# Nanobody mutations against a Bdellovibrio EF-hand protein

The starting design is a 125-residue nanobody that lies across a largely helical face of an EF-hand domain-containing protein from an unclassified Bdellovibrio. The target sequence may represent a single domain. All structures and binding effects described here come from computation rather than experiment.

Target: MKYFLNLLGLLVIAGCSTKPPSDRYVINSIKAADLDNSKSISRQEFKMYFQNRYAQIDAGDSGRLPAKRLCPAIFADRICEGADLNKDGYITIDELYSRLDVEFARVSAGKKDELTYKEFHQALLP

Starting design: QVQLVESGGGVVQPGRSLRLSCAASGSTFSKYSMGWYRQAPGKQRELVASITSKGTLTNYADSVKGRFTISRDNSKNTMYLQMNSLKPEDTAVYYCYARRIYLDDDGDNSFELYWGQGTQVTVSS

Here is the predicted structure of the unmutated complex.
Amino acid sequence: MKYFLNLLGLLVIAGCSTKPPSDRYVINSIKAADLDNSKSISRQEFKMYFQNRYAQIDAGDSGRLPAKRLCPAIFADRICEGADLNKDGYITIDELYSRLDVEFARVSAGKKDELTYKEFHQALLP
Amino acid sequence: QVQLVESGGGVVQPGRSLRLSCAASGSTFSKYSMGWYRQAPGKQRELVASITSKGTLTNYADSVKGRFTISRDNSKNTMYLQMNSLKPEDTAVYYCYARRIYLDDDGDNSFELYWGQGTQVTVSS
């Protein structure tokens, strides 16, 4: 955690602070990710959900996004840990994909190609 | 509202090719990511391929990777699936979808999802 003053002289806590998503955000994210309404989310659906969110944020098609902008915006701080392999503060889609495979394995306990809704929710928690 | 109409399905022999089209109307096509699902008789739908709204990123099921190619032409409001080296296990009804994920005014996720009616692909000798 770091502190700094803004233009108004207010103390602002910045750094590794993360907030869990609202219940409504999670429910809508699940509905968006579970395209076939199968009551589970395949590994491919999981990756496509985050791919689409990445593409929305990368409006300029730069192919790389600041981690501090991307990761909180899509509740992917845990997914993003270690994603910036060259340590330049940016994450490419390929770096994100690699971390999505790791996170999928973690929340599914390594045992399946599908997530329950509860397991998908865990992937959005800090 | 977005309406999606698939075309290009048919009956072909193994090893042949088909090209599916998904034509969109009713809203701005370039806002939507798109893709294809398929459903074989007695099976759940499975995701075949997807493409982002700008066409810059694609994804494929392992079973079709290297054989199928998804593309889109935003000037024609149409997405395509080129299916090469078709196998009997590719037999299914193929559905296109269009999806948009965005933040609403309250900062929560929201989405739009539209499905086509499907087109039959049958691969048999």
């Amino acid at each position: 955690m770091k502190y700094f003053l803004n233009l108004l002289g207010l103390l602002v806590i910045a750094g590794c602070s993360t907030k869990p998503p609202s219940d409504r955000y999670v429910i809508n994210s699940i509905k968006a990710a579970d395209l076939d309404n199968s009551k589970s989310i395949s590994r491919q659906e999981f990756k496509m959900y985050f791919q689409n969110r990445y593409a929305q944020i990368d409006a300029g098609d730069s192919g790389r996004l600041p981690a501090k902008r991307l990761c909180p915006a899509i509740f992917a701080d845990r997914i993003c840990e270690g994603a910036d392999l060259n340590k330049d503060g940016y994450i490419t889609i390929d770096e994100l994909y690699s971390r999505l495979d790791v996170e999928f394995a973690r929340v599914s306990a390594g045992k399946k190609d599908e997530l329950t809704y509860k397991e998908f929710h865990q992937a959005l928690l800090p | 509202q977005v309406q999606l109409v698939e075309s290009g399905g048919g009956v072909v022999q193994p090893g042949r090719s088909l090209r599916l089209s998904c034509a969109a109307s009713g809203s701005t096509f370039s806002k939507y990511s798109m893709g294809w699902y398929r459903q074989a008789p007695g099976k759940q739908r499975e995701l075949v391929a997807s493409i982002t709204s700008k066409g810059t990123l694609t994804n494929y099921a392992d079973s079709v990777k290297g054989r199928f190619t998804i593309s889109r032409d935003n000037s024609k409001n149409t997405m395509y699936l080129q299916m090469n080296s078709l196998k009997p296990e590719d037999t299914a009804v193929y559905y296109c979808y269009a999806r948009r994920i965005y933040l609403d005014d309250d900062g929560d996720n929201s989405f739009e999802l539209y499905w086509g009616q499907g087109t039959q692909v049958t691969v048999s000798s």

Numbering is sequential along each chain, not by an antibody scheme. In CDR3, Asp104, Asp106 and Asp108 form salt bridges with target Arg24, while Ile101, Asn109 and Phe111 lie against the helical surface around target Tyr25, Ala32 and Tyr49. CDR2 runs from target Met48 to a loop containing Asp61, and Ser33 in CDR1 hydrogen-bonds to target Asn52. The framework contributes Tyr37, against target Leu35, Asp36 and Glu45, and Leu47, against target Gln44 and Met48. Each mutant is made from and compared with the current lead, initially this design.

## Threonine 52 to arginine

Changing threonine 52 to arginine in CDR2 is predicted to be very harmful. Thr52 rests against target Ala55, whereas the mutant cannot be placed on the target with confidence. A long, charged side chain may be hard to accommodate against this helix. The starting design remains the lead.

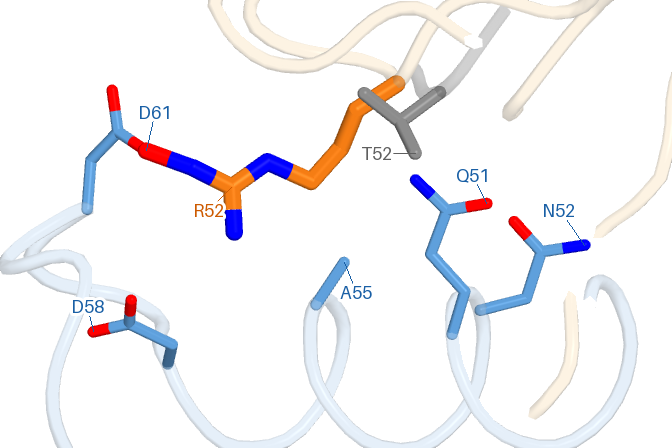
Threonine 52 to arginine near target Gln51, Asn52 and Ala55, with the old side chain gray, the new one orange and target residues blue. Each close-up shows one of several predicted models, with close polar atoms joined by dashes; the text goes by what most predictions agree on, which may be fewer bonds.

## Aspartate 106 to glutamine

The CDR3 mutation aspartate 106 to glutamine is computed to be essentially neutral. A hydrogen bond to target Arg24 replaces the salt bridge. The charge is probably dispensable because binder Asp104 and Asp108 pair with the same arginine. The lead is unchanged.

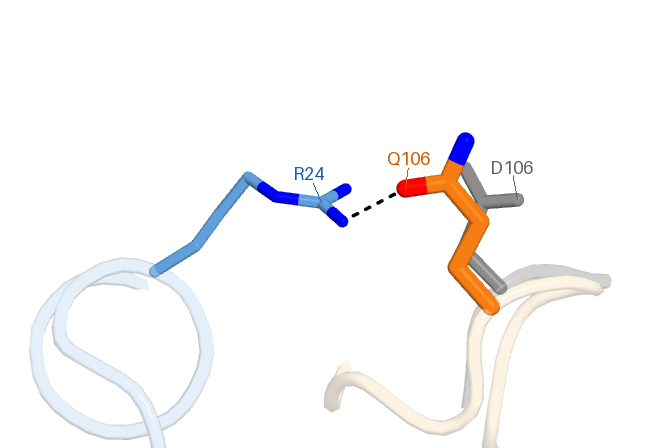
Aspartate 106 to glutamine, shown with target Arg24.

## Serine 110 to arginine

With serine 110 to arginine, also in CDR3, the nanobody is predicted to bind worse. Ser110 only grazes target Asn28, and the mutant has no reliable modelled placement. Repulsion from target Arg24 or Lys31 is possible, but no contacts are available to confirm it. The mutation is dropped.

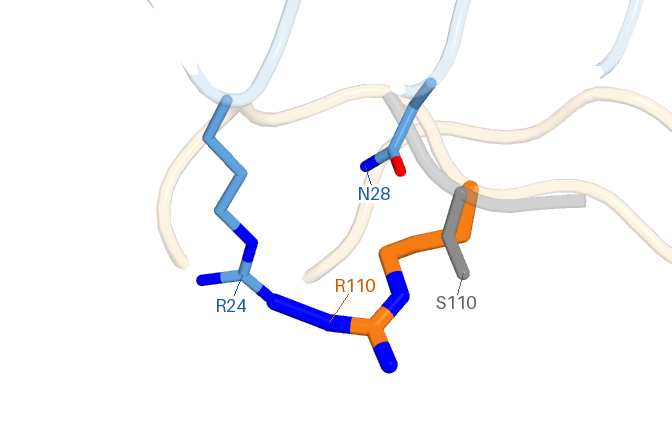
Serine 110 to arginine beside target Arg24 and Asn28.

## Isoleucine 101 to leucine and asparagine 109 to phenylalanine

Together, isoleucine 101 to leucine and asparagine 109 to phenylalanine in CDR3 are expected to enhance affinity. Leu101 keeps the backbone hydrogen bond to target Gln56 but gives up packing on Ala32 and Tyr49. Phe109 trades the asparagine's hydrogen bonds to target Asn28, Ser29 and Tyr49 for packing against Tyr25, Asn28, Ser29 and Arg53. Contacts also rearrange elsewhere, with binder Thr58 gaining a backbone hydrogen bond to target Gln51.

The ring may cover this helical patch well, although the pair does not reveal which mutation matters. Both enter the new lead.

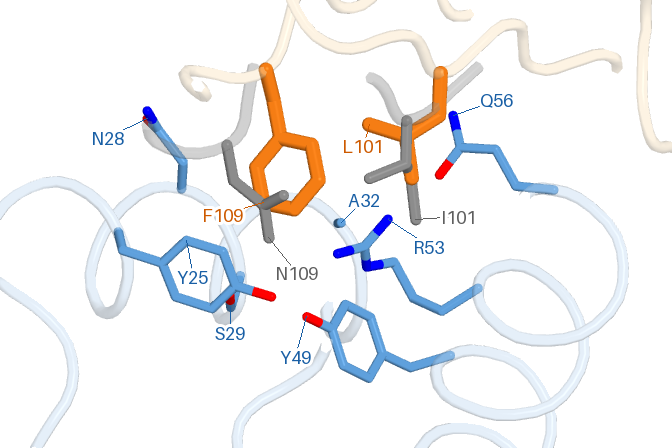
Isoleucine 101 to leucine and asparagine 109 to phenylalanine among target Tyr25, Asn28, Tyr49, Arg53 and Gln56.

## Serine 33 to threonine and lysine 54 to asparagine

The mutant combining serine 33 to threonine in CDR1 with lysine 54 to asparagine in CDR2 underperforms in silico. Thr33 packs against target Asn52, which the serine only brushes in the current lead. Asn54 hydrogen-bonds to target Asp61, but the lysine's salt bridge to that residue and its bond to the Ala59 backbone disappear. Binder Thr58 also loses its bond to target Gln51. These losses may outweigh the added packing, though neither mutation is isolated. Both are discarded.

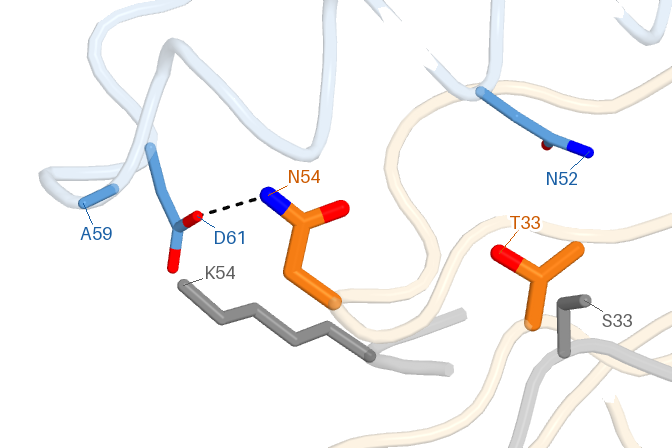
Serine 33 to threonine and lysine 54 to asparagine, with target Asn52, Ala59 and Asp61.

## Aspartate 108 to phenylalanine and phenylalanine 111 to tryptophan

In CDR3, aspartate 108 to phenylalanine plus phenylalanine 111 to tryptophan is computed to be unfavorable. Phe108 still lies against target Arg24 but cannot form the salt bridge. Trp111 retains contact with target Lys31 and extends to Asn28. Farther away, binder Lys54 loses its salt bridge with target Asp61. The extra aromatic surface apparently fails to compensate for the lost charge pairs, and the lead stands.

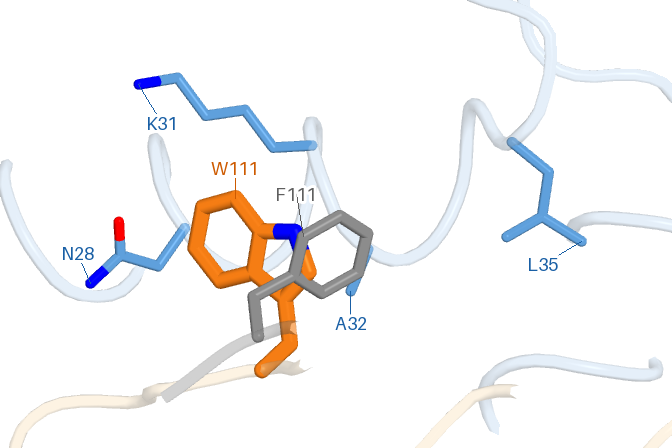
Phenylalanine 111 to tryptophan near target Asn28, Lys31 and Ala32.

## Arginine 99 to glutamine

Arginine 99 to glutamine, near the start of CDR3, is predicted to be very helpful. Gln99 preserves the hydrogen bond to the backbone of target Ala32, gives up packing on Leu35 and adds a hydrogen bond to Asn52. Binder Leu101 now packs on that asparagine too.

The arginine has no salt bridge to the target, so a shorter, neutral amide plausibly avoids burying an unpaired charge while linking two helical segments. This mutant becomes the lead.

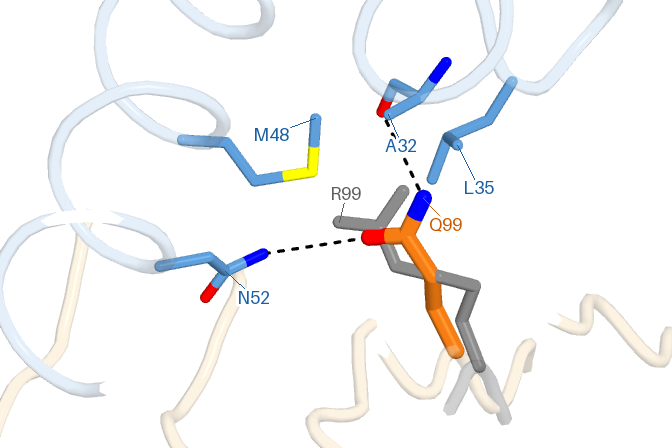
Arginine 99 to glutamine, with target Ala32, Leu35, Met48 and Asn52.

## Phenylalanine 109 to asparagine

Reverting phenylalanine 109 to asparagine leaves predicted affinity about the same. In the current lead, the CDR3 ring touches target Tyr25, Asn28, Ser29, Ala32, Tyr49 and Arg53. The asparagine keeps the Tyr25 packing and the backbone bond to Asn28, and hydrogen-bonds to Ser29 and Tyr49. Polar bonds seem able to substitute for broad packing in this background, so the ring cannot simply be credited with the earlier gain. The lead retains Phe109.

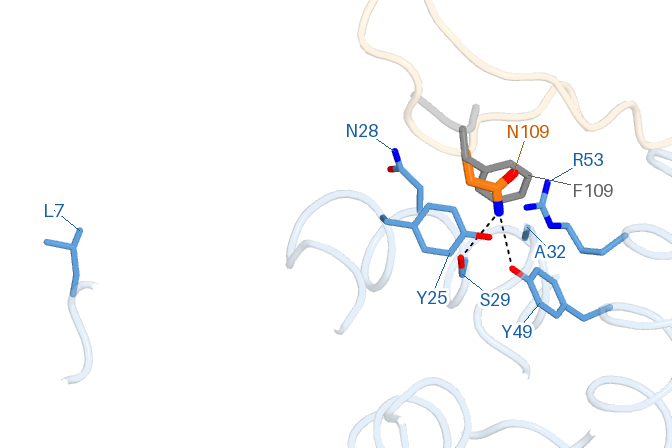
Phenylalanine 109 to asparagine among target Tyr25, Asn28, Ser29, Tyr49 and Arg53.

## Serine 50 to lysine

At the base of CDR2, serine 50 to lysine is expected to reduce affinity sharply. Like the serine, the lysine packs on target Met48, and it adds a salt bridge with Glu45. However, the nanobody shifts, and framework Tyr37 and Leu47 lose their contacts with that glutamate. The new charge pair appears to displace a better arrangement. Ser50 stays.

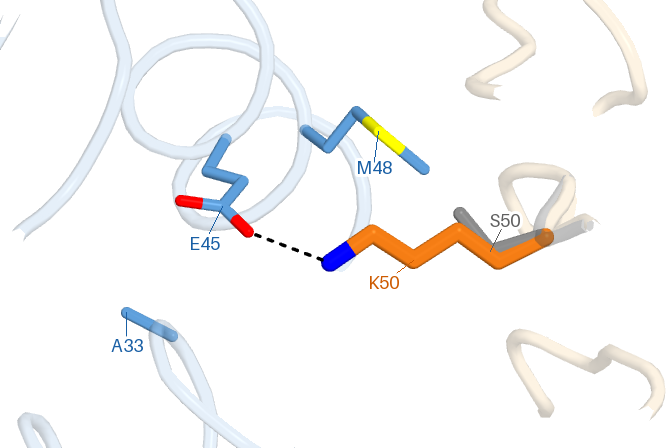
Serine 50 to lysine near target Ala33, Glu45 and Met48, with the old binder laid onto the new pose.

## Threonine 52 to glutamine and aspartate 106 to tyrosine

Pairing threonine 52 to glutamine in CDR2 with aspartate 106 to tyrosine in CDR3 is predicted to be harmless, with no clear gain. Gln52 keeps contact with target Ala55 and exchanges packing on Gln51 for packing and a hydrogen bond with Asn52. Asp106 is only marginally in contact with target Arg24 in this lead, and Tyr106 finds no stable partner. Position 52 thus seems to accept a longer side chain that is neutral and polar. Neither mutation is adopted.

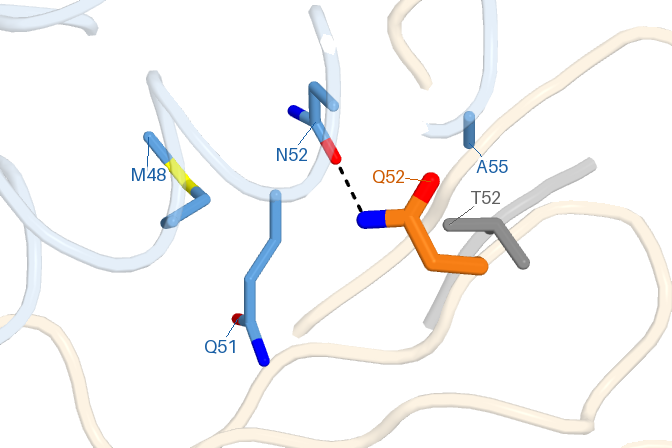
Threonine 52 to glutamine beside target Gln51, Asn52 and Ala55.

## Serine 33 to histidine and leucine 57 to isoleucine

A mutant carrying serine 33 to histidine in CDR1 and leucine 57 to isoleucine in CDR2 outperforms the current lead in silico. His33 packs on target Asn52 in place of the serine's hydrogen bond. Ile57 maintains contact with target Gln51 and Ile93 and also reaches Tyr54. Nearby, binder Thr56 gains a hydrogen bond to target Asp61, and binder Asn59 packs on target Tyr97 while losing its bond to the Gln44 backbone. Fuller packing at either mutated site could explain the gain. Both mutations are carried forward.

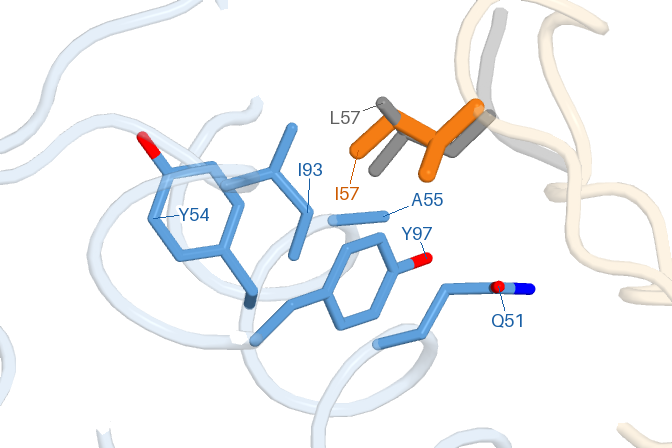
Leucine 57 to isoleucine, with target Gln51, Tyr54 and Ile93.

## Histidine 33 to serine and phenylalanine 109 to asparagine

The double reversion of histidine 33 to serine in CDR1 and phenylalanine 109 to asparagine in CDR3 is predicted to bind far worse. Ser33 hydrogen-bonds to target Asn52 instead of packing on it. Asn109 bonds to target Ser29 and Arg53 but covers less of the patch, and binder Leu101 loses its backbone bond to target Gln56.

Because the reversion at 109 alone was neutral earlier, His33 may be important, or the ring at 109 may matter more in this background. The lead keeps both residues.

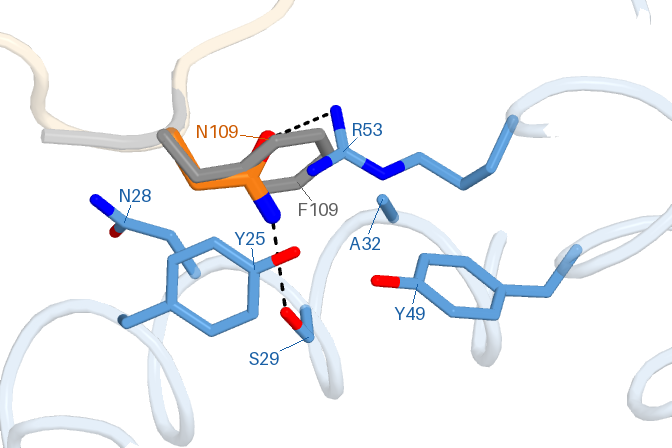
Phenylalanine 109 to asparagine, with target Tyr25, Asn28, Ser29 and Arg53.

## Threonine 52 to isoleucine and phenylalanine 109 to methionine

Introducing threonine 52 to isoleucine in CDR2 and phenylalanine 109 to methionine in CDR3 is predicted to be harmful. Ile52 touches target Gln51 and Ala55, just as the threonine does. Met109 retains target Tyr25, Asn28 and Arg53 but loses Ser29, Ala32 and Tyr49. Methionine may offer neither the ring's coverage nor asparagine's side-chain hydrogen bonds, although the lost hydroxyl at 52 could also contribute. The pair is not kept.

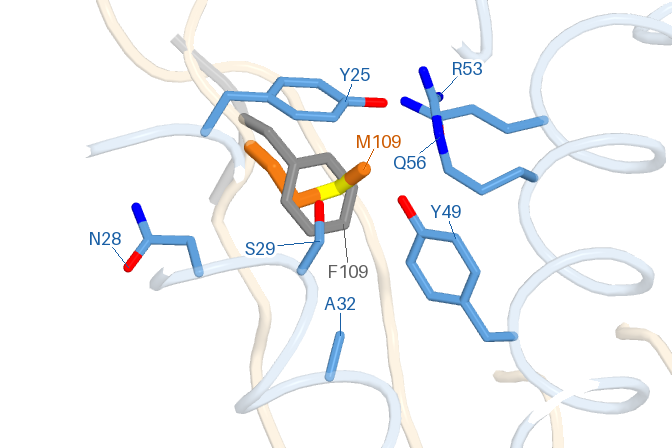
Phenylalanine 109 to methionine near target Tyr25, Asn28, Tyr49 and Arg53.

## Lysine 54 to serine

For lysine 54 to serine in CDR2, the computed effect is negligible. In the current lead, the lysine bonds to the backbone of target Ala59 and packs on Asp61 without a salt bridge. The serine scarcely reaches Asp61, suggesting that these loop contacts contribute little in this background. The lead keeps Lys54.

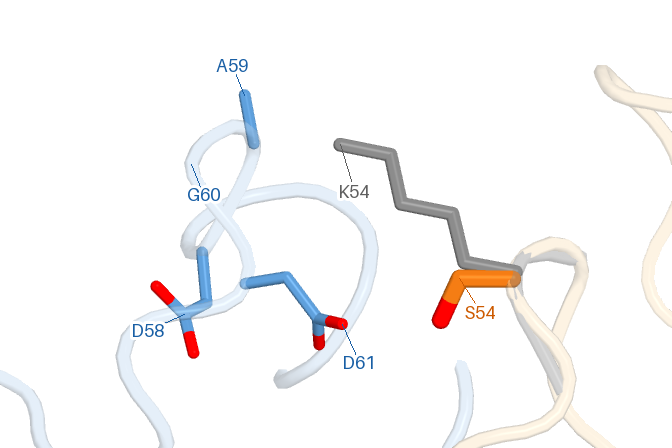
Lysine 54 to serine beside target Asp58, Ala59, Gly60 and Asp61.

## Isoleucine 51 to arginine and threonine 58 to isoleucine

The CDR2 mutations isoleucine 51 to arginine and threonine 58 to isoleucine are jointly expected to reduce affinity. Both original residues lightly touch target Gln51, and neither replacement holds a contact. Binder Ser50 and Thr52 lose their contacts with Gln51, although binder Asn59 gains one, and Leu47 loses target Glu45. The effect is probably indirect, through a change in how CDR2 sits. The lead is retained.

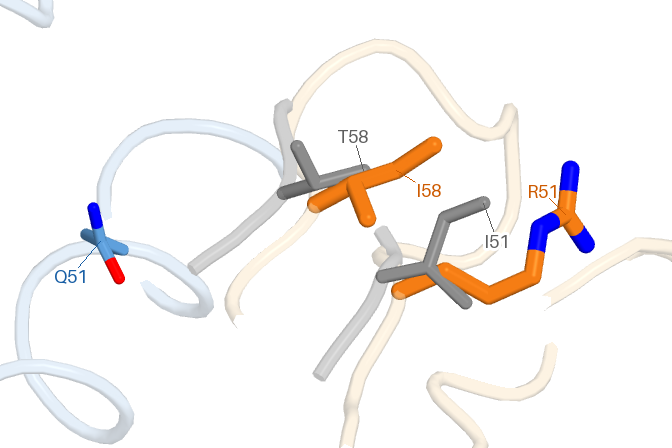
Isoleucine 51 to arginine and threonine 58 to isoleucine, shown with target Gln51.

## The final design and the target's preferences

The best design carries serine 33 to histidine, leucine 57 to isoleucine, arginine 99 to glutamine, isoleucine 101 to leucine and asparagine 109 to phenylalanine. It is predicted to bind far better than the starting design, with a confidently modelled interface.

Final design: QVQLVESGGGVVQPGRSLRLSCAASGSTFSKYHMGWYRQAPGKQRELVASITSKGTITNYADSVKGRFTISRDNSKNTMYLQMNSLKPEDTAVYYCYAQRLYLDDDGDFSFELYWGQGTQVTVSS

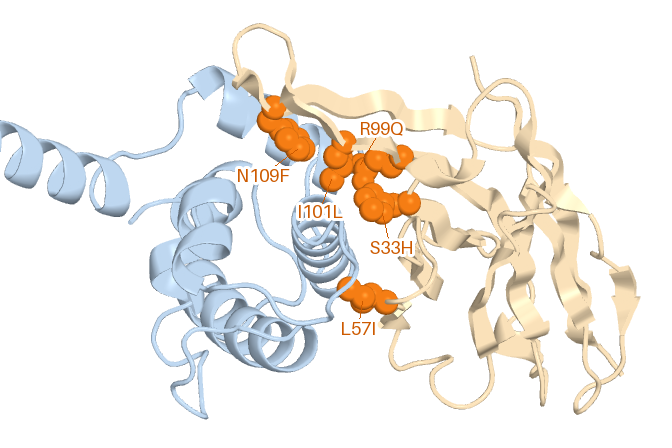
The final complex, with the target pale blue, the binder pale orange and side chains that differ from the start as orange spheres.

The predictions favor neutral side chains around target Ala32 and Asn52. The clearest case is binder Gln99, which hydrogen-bonds to both. They also favor His33 and Leu101 packing on target Asn52, Ile57 against target Tyr54 and Ile93, and Phe109 on the patch around target Tyr25. These four arrived in pairs, so their individual contributions remain uncertain, and asparagine can serve at 109 in one background.

Around this center, the modelled interface uses binder Asp104 and Asp108 to pair with target Arg24, and Tyr37 and Leu47 to hold target Glu45 and Met48. A small residue suits binder position 50 and a neutral polar one suits 52, while 54 and 106 tolerate some change. The predictions disfavor long, positively charged side chains at 50, 52, 99 and 110, and warn against adding a salt bridge that displaces the framework's existing contacts.